Client: The target is an SCP2 domain-containing protein from an unclassified Marinomonas, possibly just one domain of it: MSNSKQVFDSMVERFDAEEADDMEAVFQFELDDADDYHIAINEGACTLAEGEHDDATVTLSMDLETLKDIMSGELDGMAAFMQGKIKADGDIMLATKLNQIFPQ

The starting minibinder is: SFDFEETIKNPENKERGLAFMEALKQEWKRNGGKLAEKDRRDMRAFVDVYPESRSRYEEVLEA

Predicted starting complex, target first:
Amino acid sequence: MSNSKQVFDSMVERFDAEEADDMEAVFQFELDDADDYHIAINEGACTLAEGEHDDATVTLSMDLETLKDIMSGELDGMAAFMQGKIKADGDIMLATKLNQIFPQ
Amino acid sequence: SFDFEETIKNPENKERGLAFMEALKQEWKRNGGKLAEKDRRDMRAFVDVYPESRSRYEEVLEA
């Protein structure tokens, strides 16, 4: 089992409520090589939980290395989407905003 | 830093670029004809690389 929980815990700690002002979204993360998590954003707060959410706004599929690169700032979320390192199903604009919502 | 224009010059990335352009156009419609300057620049770059797409996005770029 990989270290995905530590990455997601760090994402929640870095969450920029001001950037996510007025956002209502559910990010479903499907990792090829680690456990899945979802982050729900509402009223400037975010909530992390393991597993699948019934009502995801966007589902982001990637490997753990890609997620780590995005969260470290080494890879831009827009770049990841455009290069096919993230597969997005749903509201793809949210995939391009990952580095703004969860800054390094 | 990410170079959008260089990325879309690779034809393997064209379809994802088109998907992003369509999402930007829908955002422009939802926001009353407003689009962030960065996104407008990306749209111009896409149209410059793929001129056959200009008629689809001309309305947004000229607004």

What is the site like?

Consultant: It is largely hydrophobic and helical, with the target's Met78, Ala79, Phe81, Met82, Ile92 and Met93 bordered by Asp76, Gln83, Thr96 and Lys97. The binder meets it with Phe2 in a loop, Phe4 in helix 1, and Arg16, Phe20, Ala23 and Leu24 in helix 2. All structures and binding outcomes here are predicted rather than measured.

Client: Which direction does the predicted affinity move with F20W?

Consultant: Nowhere much, by prediction, so the starting design remains the running best. Like phenylalanine, tryptophan rests on the target's Met78, Met93 and Thr96. The binder's Glu27 gains contact with Met93 while Ala23 and Leu24 lose it, so the larger ring seems only to redistribute the packing.

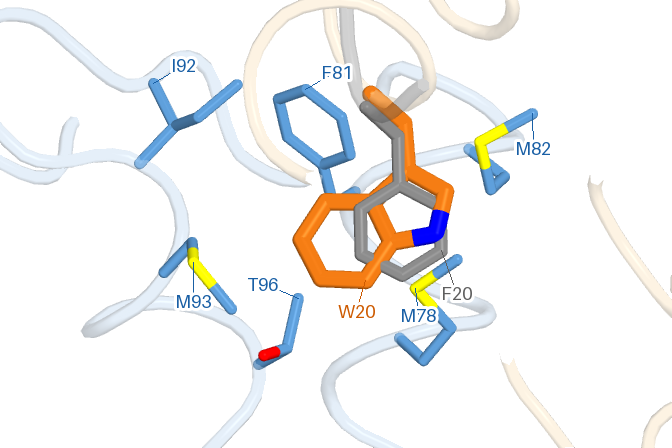
F20W beside target Met78, Met93 and Thr96, with the old side chain gray, the new one orange and target residues blue. Only one of the repeated predictions is pictured each time, with dashes for its possible hydrogen bonds; the text counts only contacts that most of the models share.

Client: Is N13M with A23W an improvement or a regression?

Consultant: A large predicted regression, with no reliable bound arrangement. In helix 2, Asn13 only grazed the target's Met82 and Gln83, while Ala23 sat against Ile92 and Met93. Tryptophan may not fit where alanine did, but either substitution could be responsible.

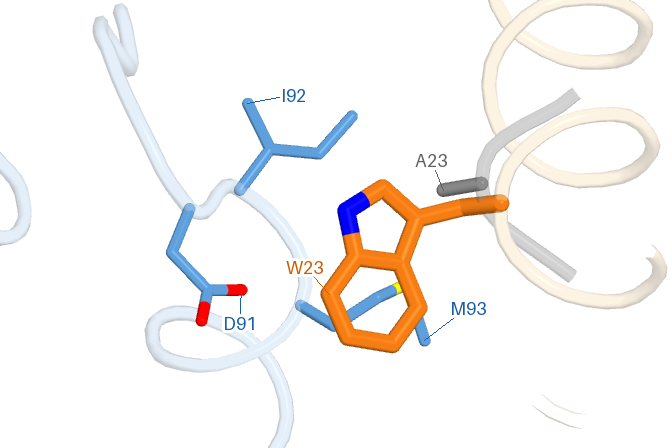
A23W with target Asp91, Ile92 and Met93.

Client: Would F2L be expected to raise or lower binding?

Consultant: It is expected to lower it sharply. Phe2 spanned the target's Asp76, Met78, Ala79 and Met82, and with leucine the binder cannot be placed with confidence. A broad, flat ring may be needed to cover that surface.

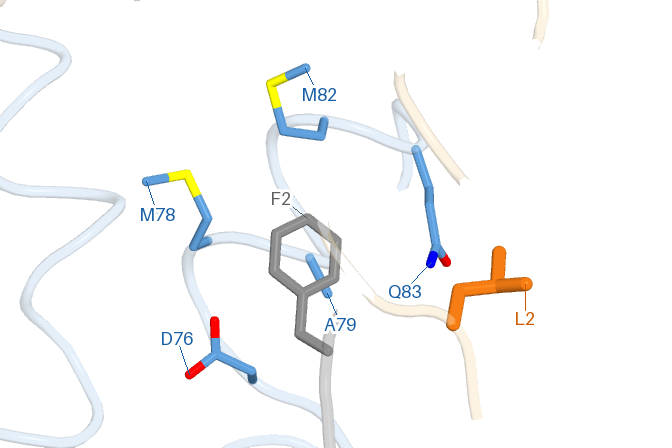
F2L laid onto the earlier design's pose, near target Asp76, Met78, Ala79 and Met82.

Client: Is F20K an improvement over the running best?

Consultant: No, it is predicted to be a long step backward. The ring's packing against the target's Met78, Met93 and Thr96 gives way to an uncertain pose. Burying a charge among those methionines is probably too costly.

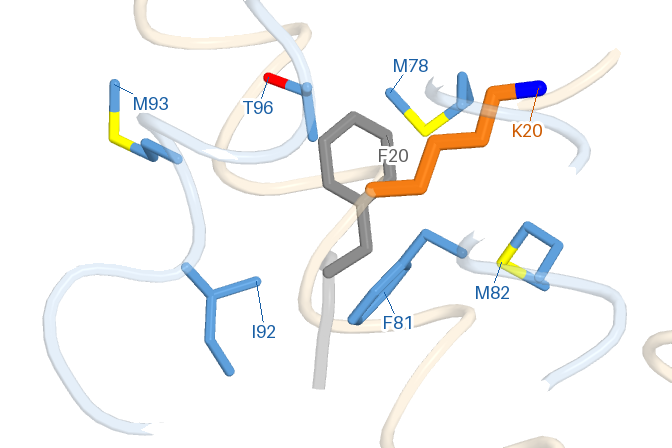
F20K among target Met78, Phe81, Met93 and Thr96.

Client: Briefly: R16Y with F20D, and binding?

Consultant: Impairs it severely in the prediction, leaving no dependable pose. Arg16 hydrogen-bonded to the backbone of the target's Phe81 and Met82, and Phe20 covered hydrophobic surface. A charge at position 20 is again suspect, though the tyrosine may contribute.

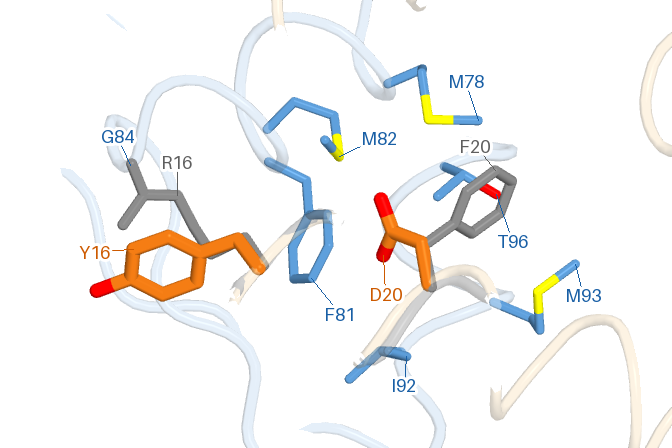
R16Y and F20D laid onto the earlier design's pose, near target Met78, Phe81, Met82 and Met93.

Client: Which way does the computed affinity go with G17A and A19R?

Consultant: Upward, as modelled, and this becomes the running best. Ala19 hardly reached the target's Ile92, whereas arginine lies against it and hydrogen-bonds to the backbone of Ala88. Ala17, like glycine, only brushes Met82, but may steady helix 2. Contact with Met82 also passes from the binder's Phe2 to Phe20. The two substitutions share the credit.

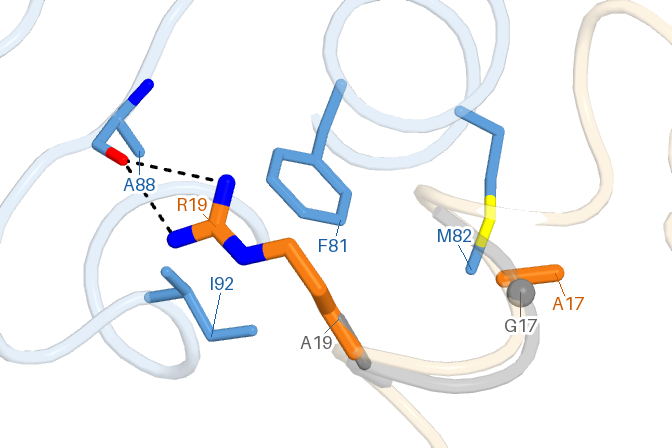
A19R and G17A with target Phe81, Met82, Ala88 and Ile92.

Client: Is F2M an improvement or a regression?

Consultant: A steep regression is predicted. Phe2 lay on the target's Asp76, Met78 and Ala79, but methionine finds no lasting contact. The binder's Phe4 also leaves Met82, although Asp42 reaches Met78. As with leucine, hydrophobicity alone seems insufficient here.

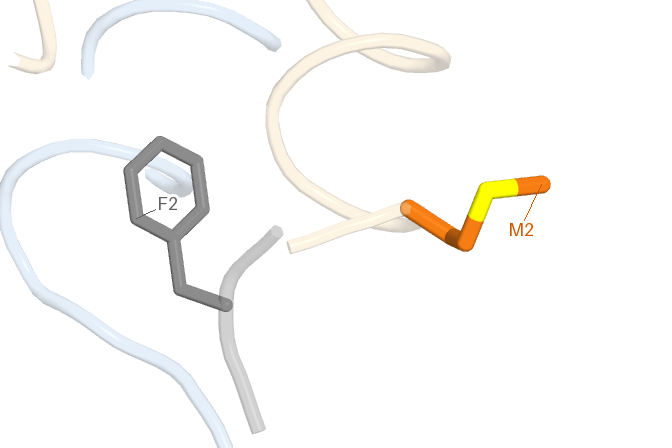
F2M with the old binder laid onto the new pose, and no target residue close enough to draw.

Client: Would T7F with A36S be expected to raise or lower binding?

Consultant: It is predicted to lower it, and by a lot. In helix 1, Thr7 skimmed the target's Met82 and Gln83, and phenylalanine now presses on Met82. Loop position 36 makes no stable target contact either way. The binder's Arg16 loses the target's Gly84, but Phe2 regains Met82 and Glu27 forms a salt bridge with Lys97. These contacts don't explain the drop.

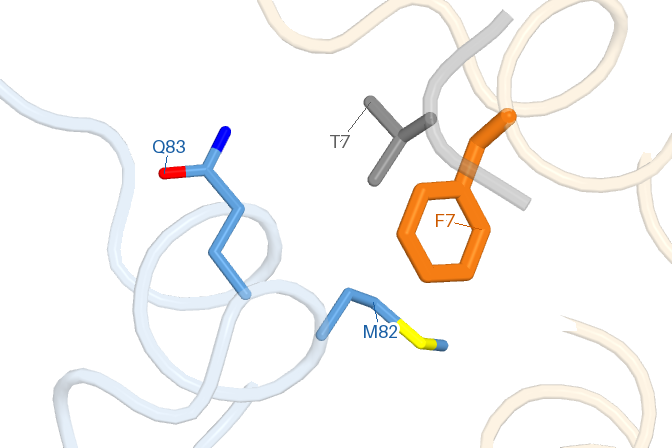
T7F beside target Met82 and Gln83.

Client: Does T7F with R19A improve on the running best?

Consultant: No, it falls far behind in the prediction. Phe7 again meets the target's Met82, while Ala19 gives up the Ala88 hydrogen bond and most contact with Ile92. Among other shifts, the binder's Arg16 loses its hydrogen bond to Met82, Phe2 leaves Asp76 and Phe20 leaves Thr96. Both substitutions may contribute.

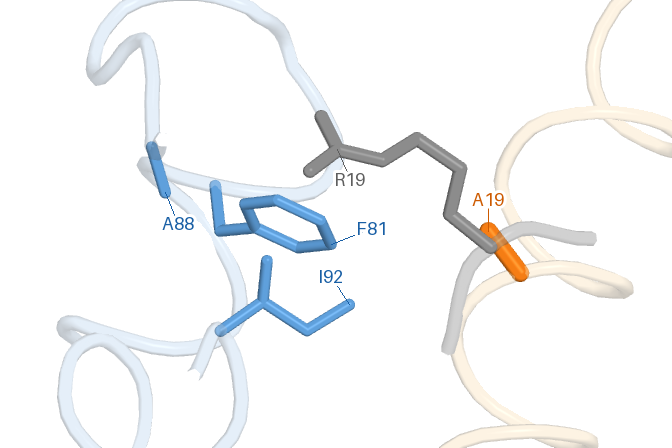
R19A near target Phe81, Ala88 and Ile92.

Client: In short, F4M and binding?

Consultant: Predicted to impair it. Phe4 touched the target's Met82, and methionine reaches both Met78 and Met82, but the binder's Phe2 slips off Asp76. The stiffer ring may help hold the neighbouring loop in place.

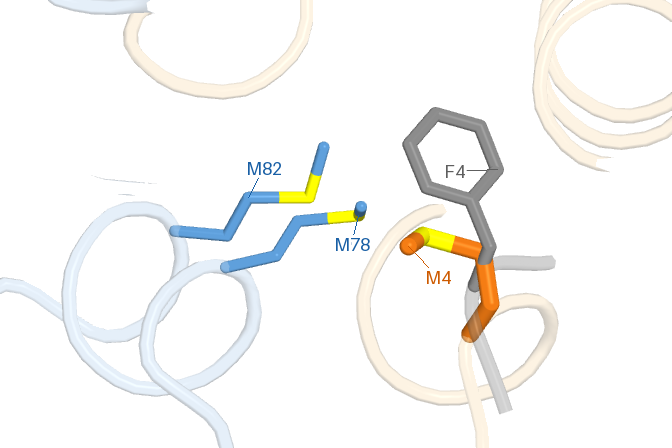
F4M with target Met78 and Met82.

Client: Where does the modelled affinity go with R19W and E27M?

Consultant: Far downward, by prediction. Trp19 keeps contact with the target's Ile92 but not the Ala88 hydrogen bond, and the binder's Arg16 loses its bond to Met82. Further along helix 2, Met27 settles on the target's Met93, which glutamate only grazed. The added hydrophobic contact apparently cannot offset the lost polar ones.

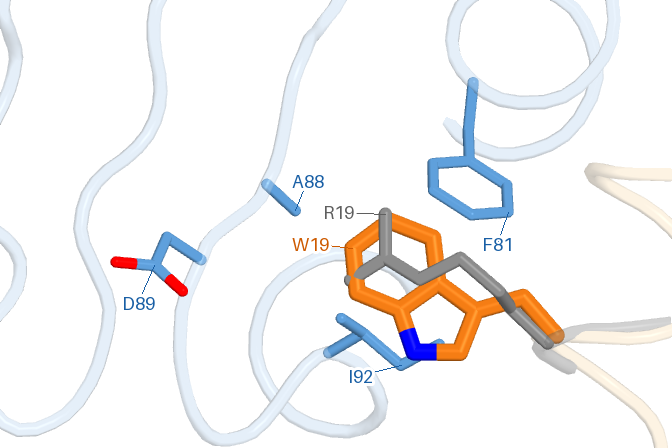
R19W near target Phe81, Ala88, Asp89 and Ile92.

Client: Is A17E an improvement or a regression?

Consultant: A major predicted regression. Glutamate lies against the target's Met82, which alanine only brushed. That extra contact probably carries a cost, since it brings a bulkier, charged group up to a nonpolar side chain.

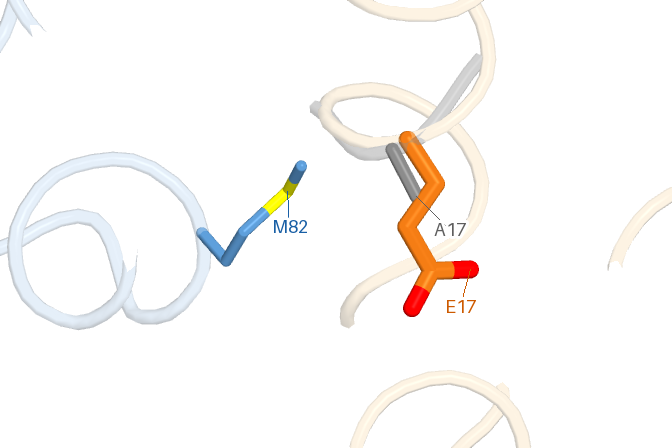
A17E beside target Met82.

Client: Is T7I with D42V predicted to raise or lower binding?

Consultant: It is expected to raise it, and this is the new running best. Ile7 fits against the target's Ala79, Met82 and Gln83, where threonine made only glancing contact. In helix 3, Val42 lightly touches Met78 and Met82, where aspartate had no steady partner. The binder's Phe2 shifts from Met78 toward Glu74 and Leu75, and Phe4 from Met82 to Ala79. Both substitutions put nonpolar groups near the methionines, which plausibly helps, but their effects can't be separated.

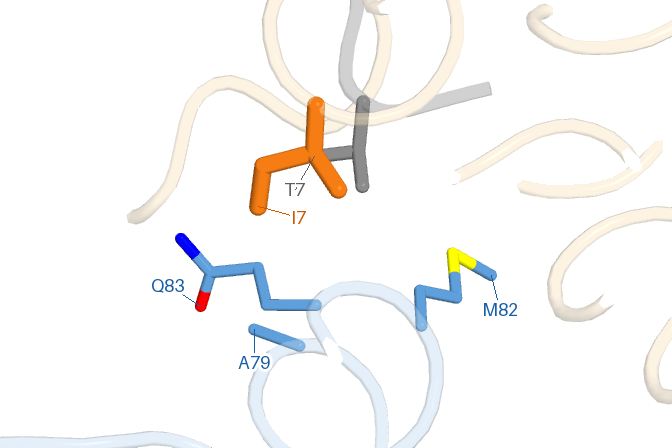
T7I with target Ala79, Met82 and Gln83.

Client: Is I7F with R19Q an improvement?

Consultant: No, the prediction is a big step backward. Phe7 keeps the target's Met82 but loses Ala79 and Gln83. Gln19 scarcely reaches Phe81, giving up arginine's packing there and on Ile92, plus the Ala88 hydrogen bond. The binder's Phe2 moves from Glu74, Leu75 and Asp76 to Met78 and Met82. Like the earlier Phe7 variants, this one fares badly, suggesting the ring is too bulky, though each carries a second substitution.

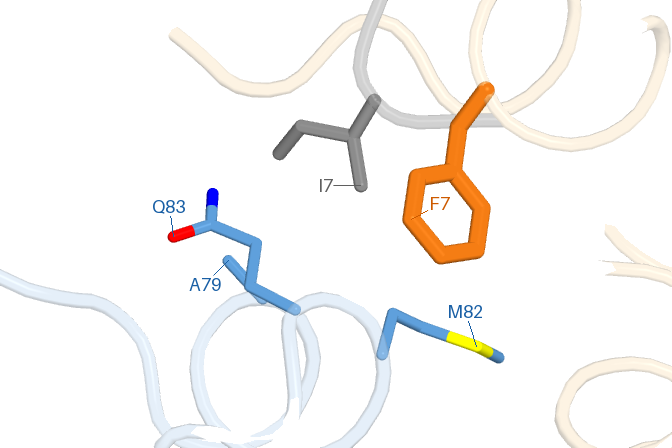
I7F beside target Ala79, Met82 and Gln83.

Client: Briefly: F20L and binding?

Consultant: Improves it, as computed, and it becomes the running best. Leucine keeps the target's Met78, Phe81 and Met82 while releasing Met93 and Thr96. The binder's Phe4 trades Met78 for Met82, Ile8 also reaches Met82, and Glu27 forms a salt bridge with Lys97. A smaller hydrophobic side chain may let the surrounding residues settle more snugly.

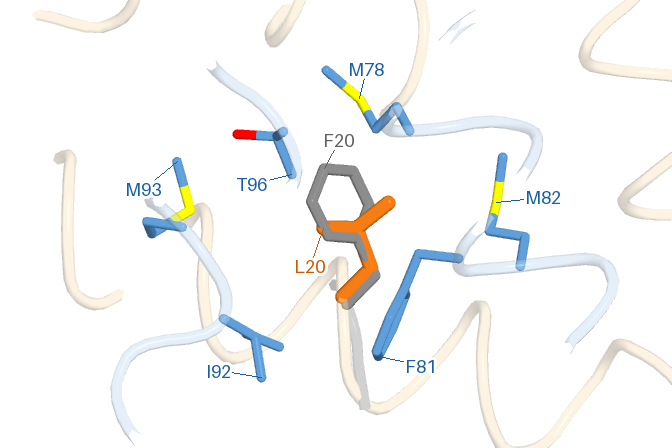
F20L among target Met78, Phe81, Met82, Met93 and Thr96.

Client: Which direction does the computed affinity move with R16E and R19K?

Consultant: It is predicted to stay about level, so the running best stands. Glu16 gives up the hydrogen bond to the target's Met82 and contact with Gly84, but lies along Phe81 and Met82. Lys19 rests on Phe81, which is Arg19's only partner in the running best. The binder's Asn13 gains Gln83. The Arg16 hydrogen bond therefore looks dispensable in this setting.

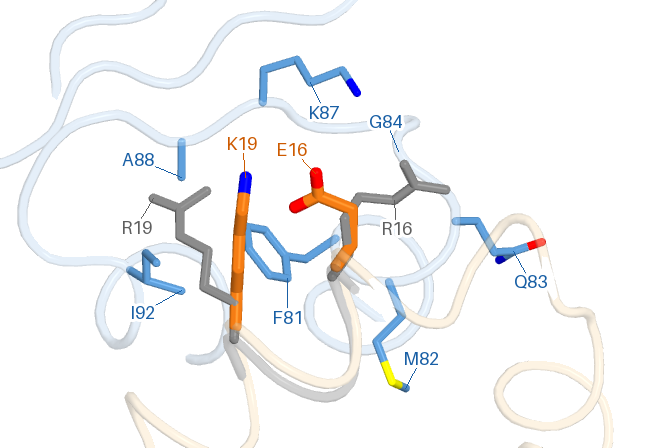
R16E and R19K near target Phe81, Met82, Gln83 and Gly84.

Client: Which design is best overall?

Consultant: The one from the F20L round, carrying T7I, G17A, A19R, F20L and D42V. It is predicted to bind far better than the start, with a confidently modelled interface: SFDFEEIIKNPENKERALRLMEALKQEWKRNGGKLAEKDRRVMRAFVDVYPESRSRYEEVLEA

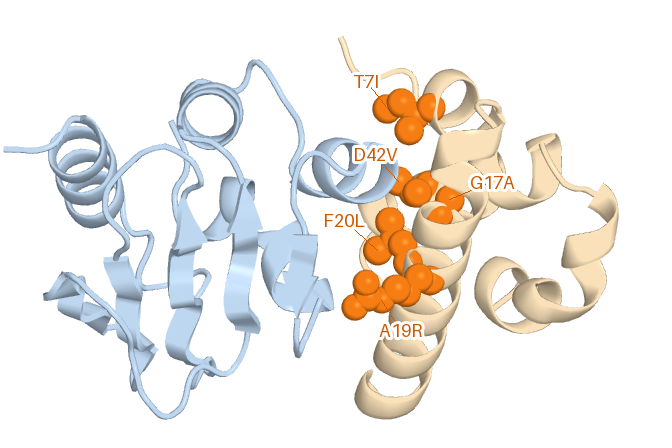
The whole final complex, with the target pale blue, the binder pale orange and side chains that differ from the start as orange spheres.

Client: So what does this target want from a binder?

Consultant: The predictions favor close nonpolar packing around the target's Met78, Ala79, Phe81 and Met82. On the binder, that means phenylalanine at 2 and 4, isoleucine at 7 and 8, a small alanine at 17, leucine at 20 and valine at 42, although Ile7, Ala17 and Val42 each arrive as part of a pair of substitutions. Ala23 and Leu24 cover the target's Met93.

At the rim, they favor a long, positively charged side chain at binder position 19, while 16 can be arginine or, alongside Lys19, glutamate. Salt bridges join the binder's Glu27 to the target's Lys97, and the binder's Lys38 to the target's Asp76.

They disfavor charge at 20, glutamate at 17, and swapping the rings for leucine or methionine at 2 or methionine at 4. Large aromatics at 7, 19 and 23 also look risky, though each appears only alongside another substitution.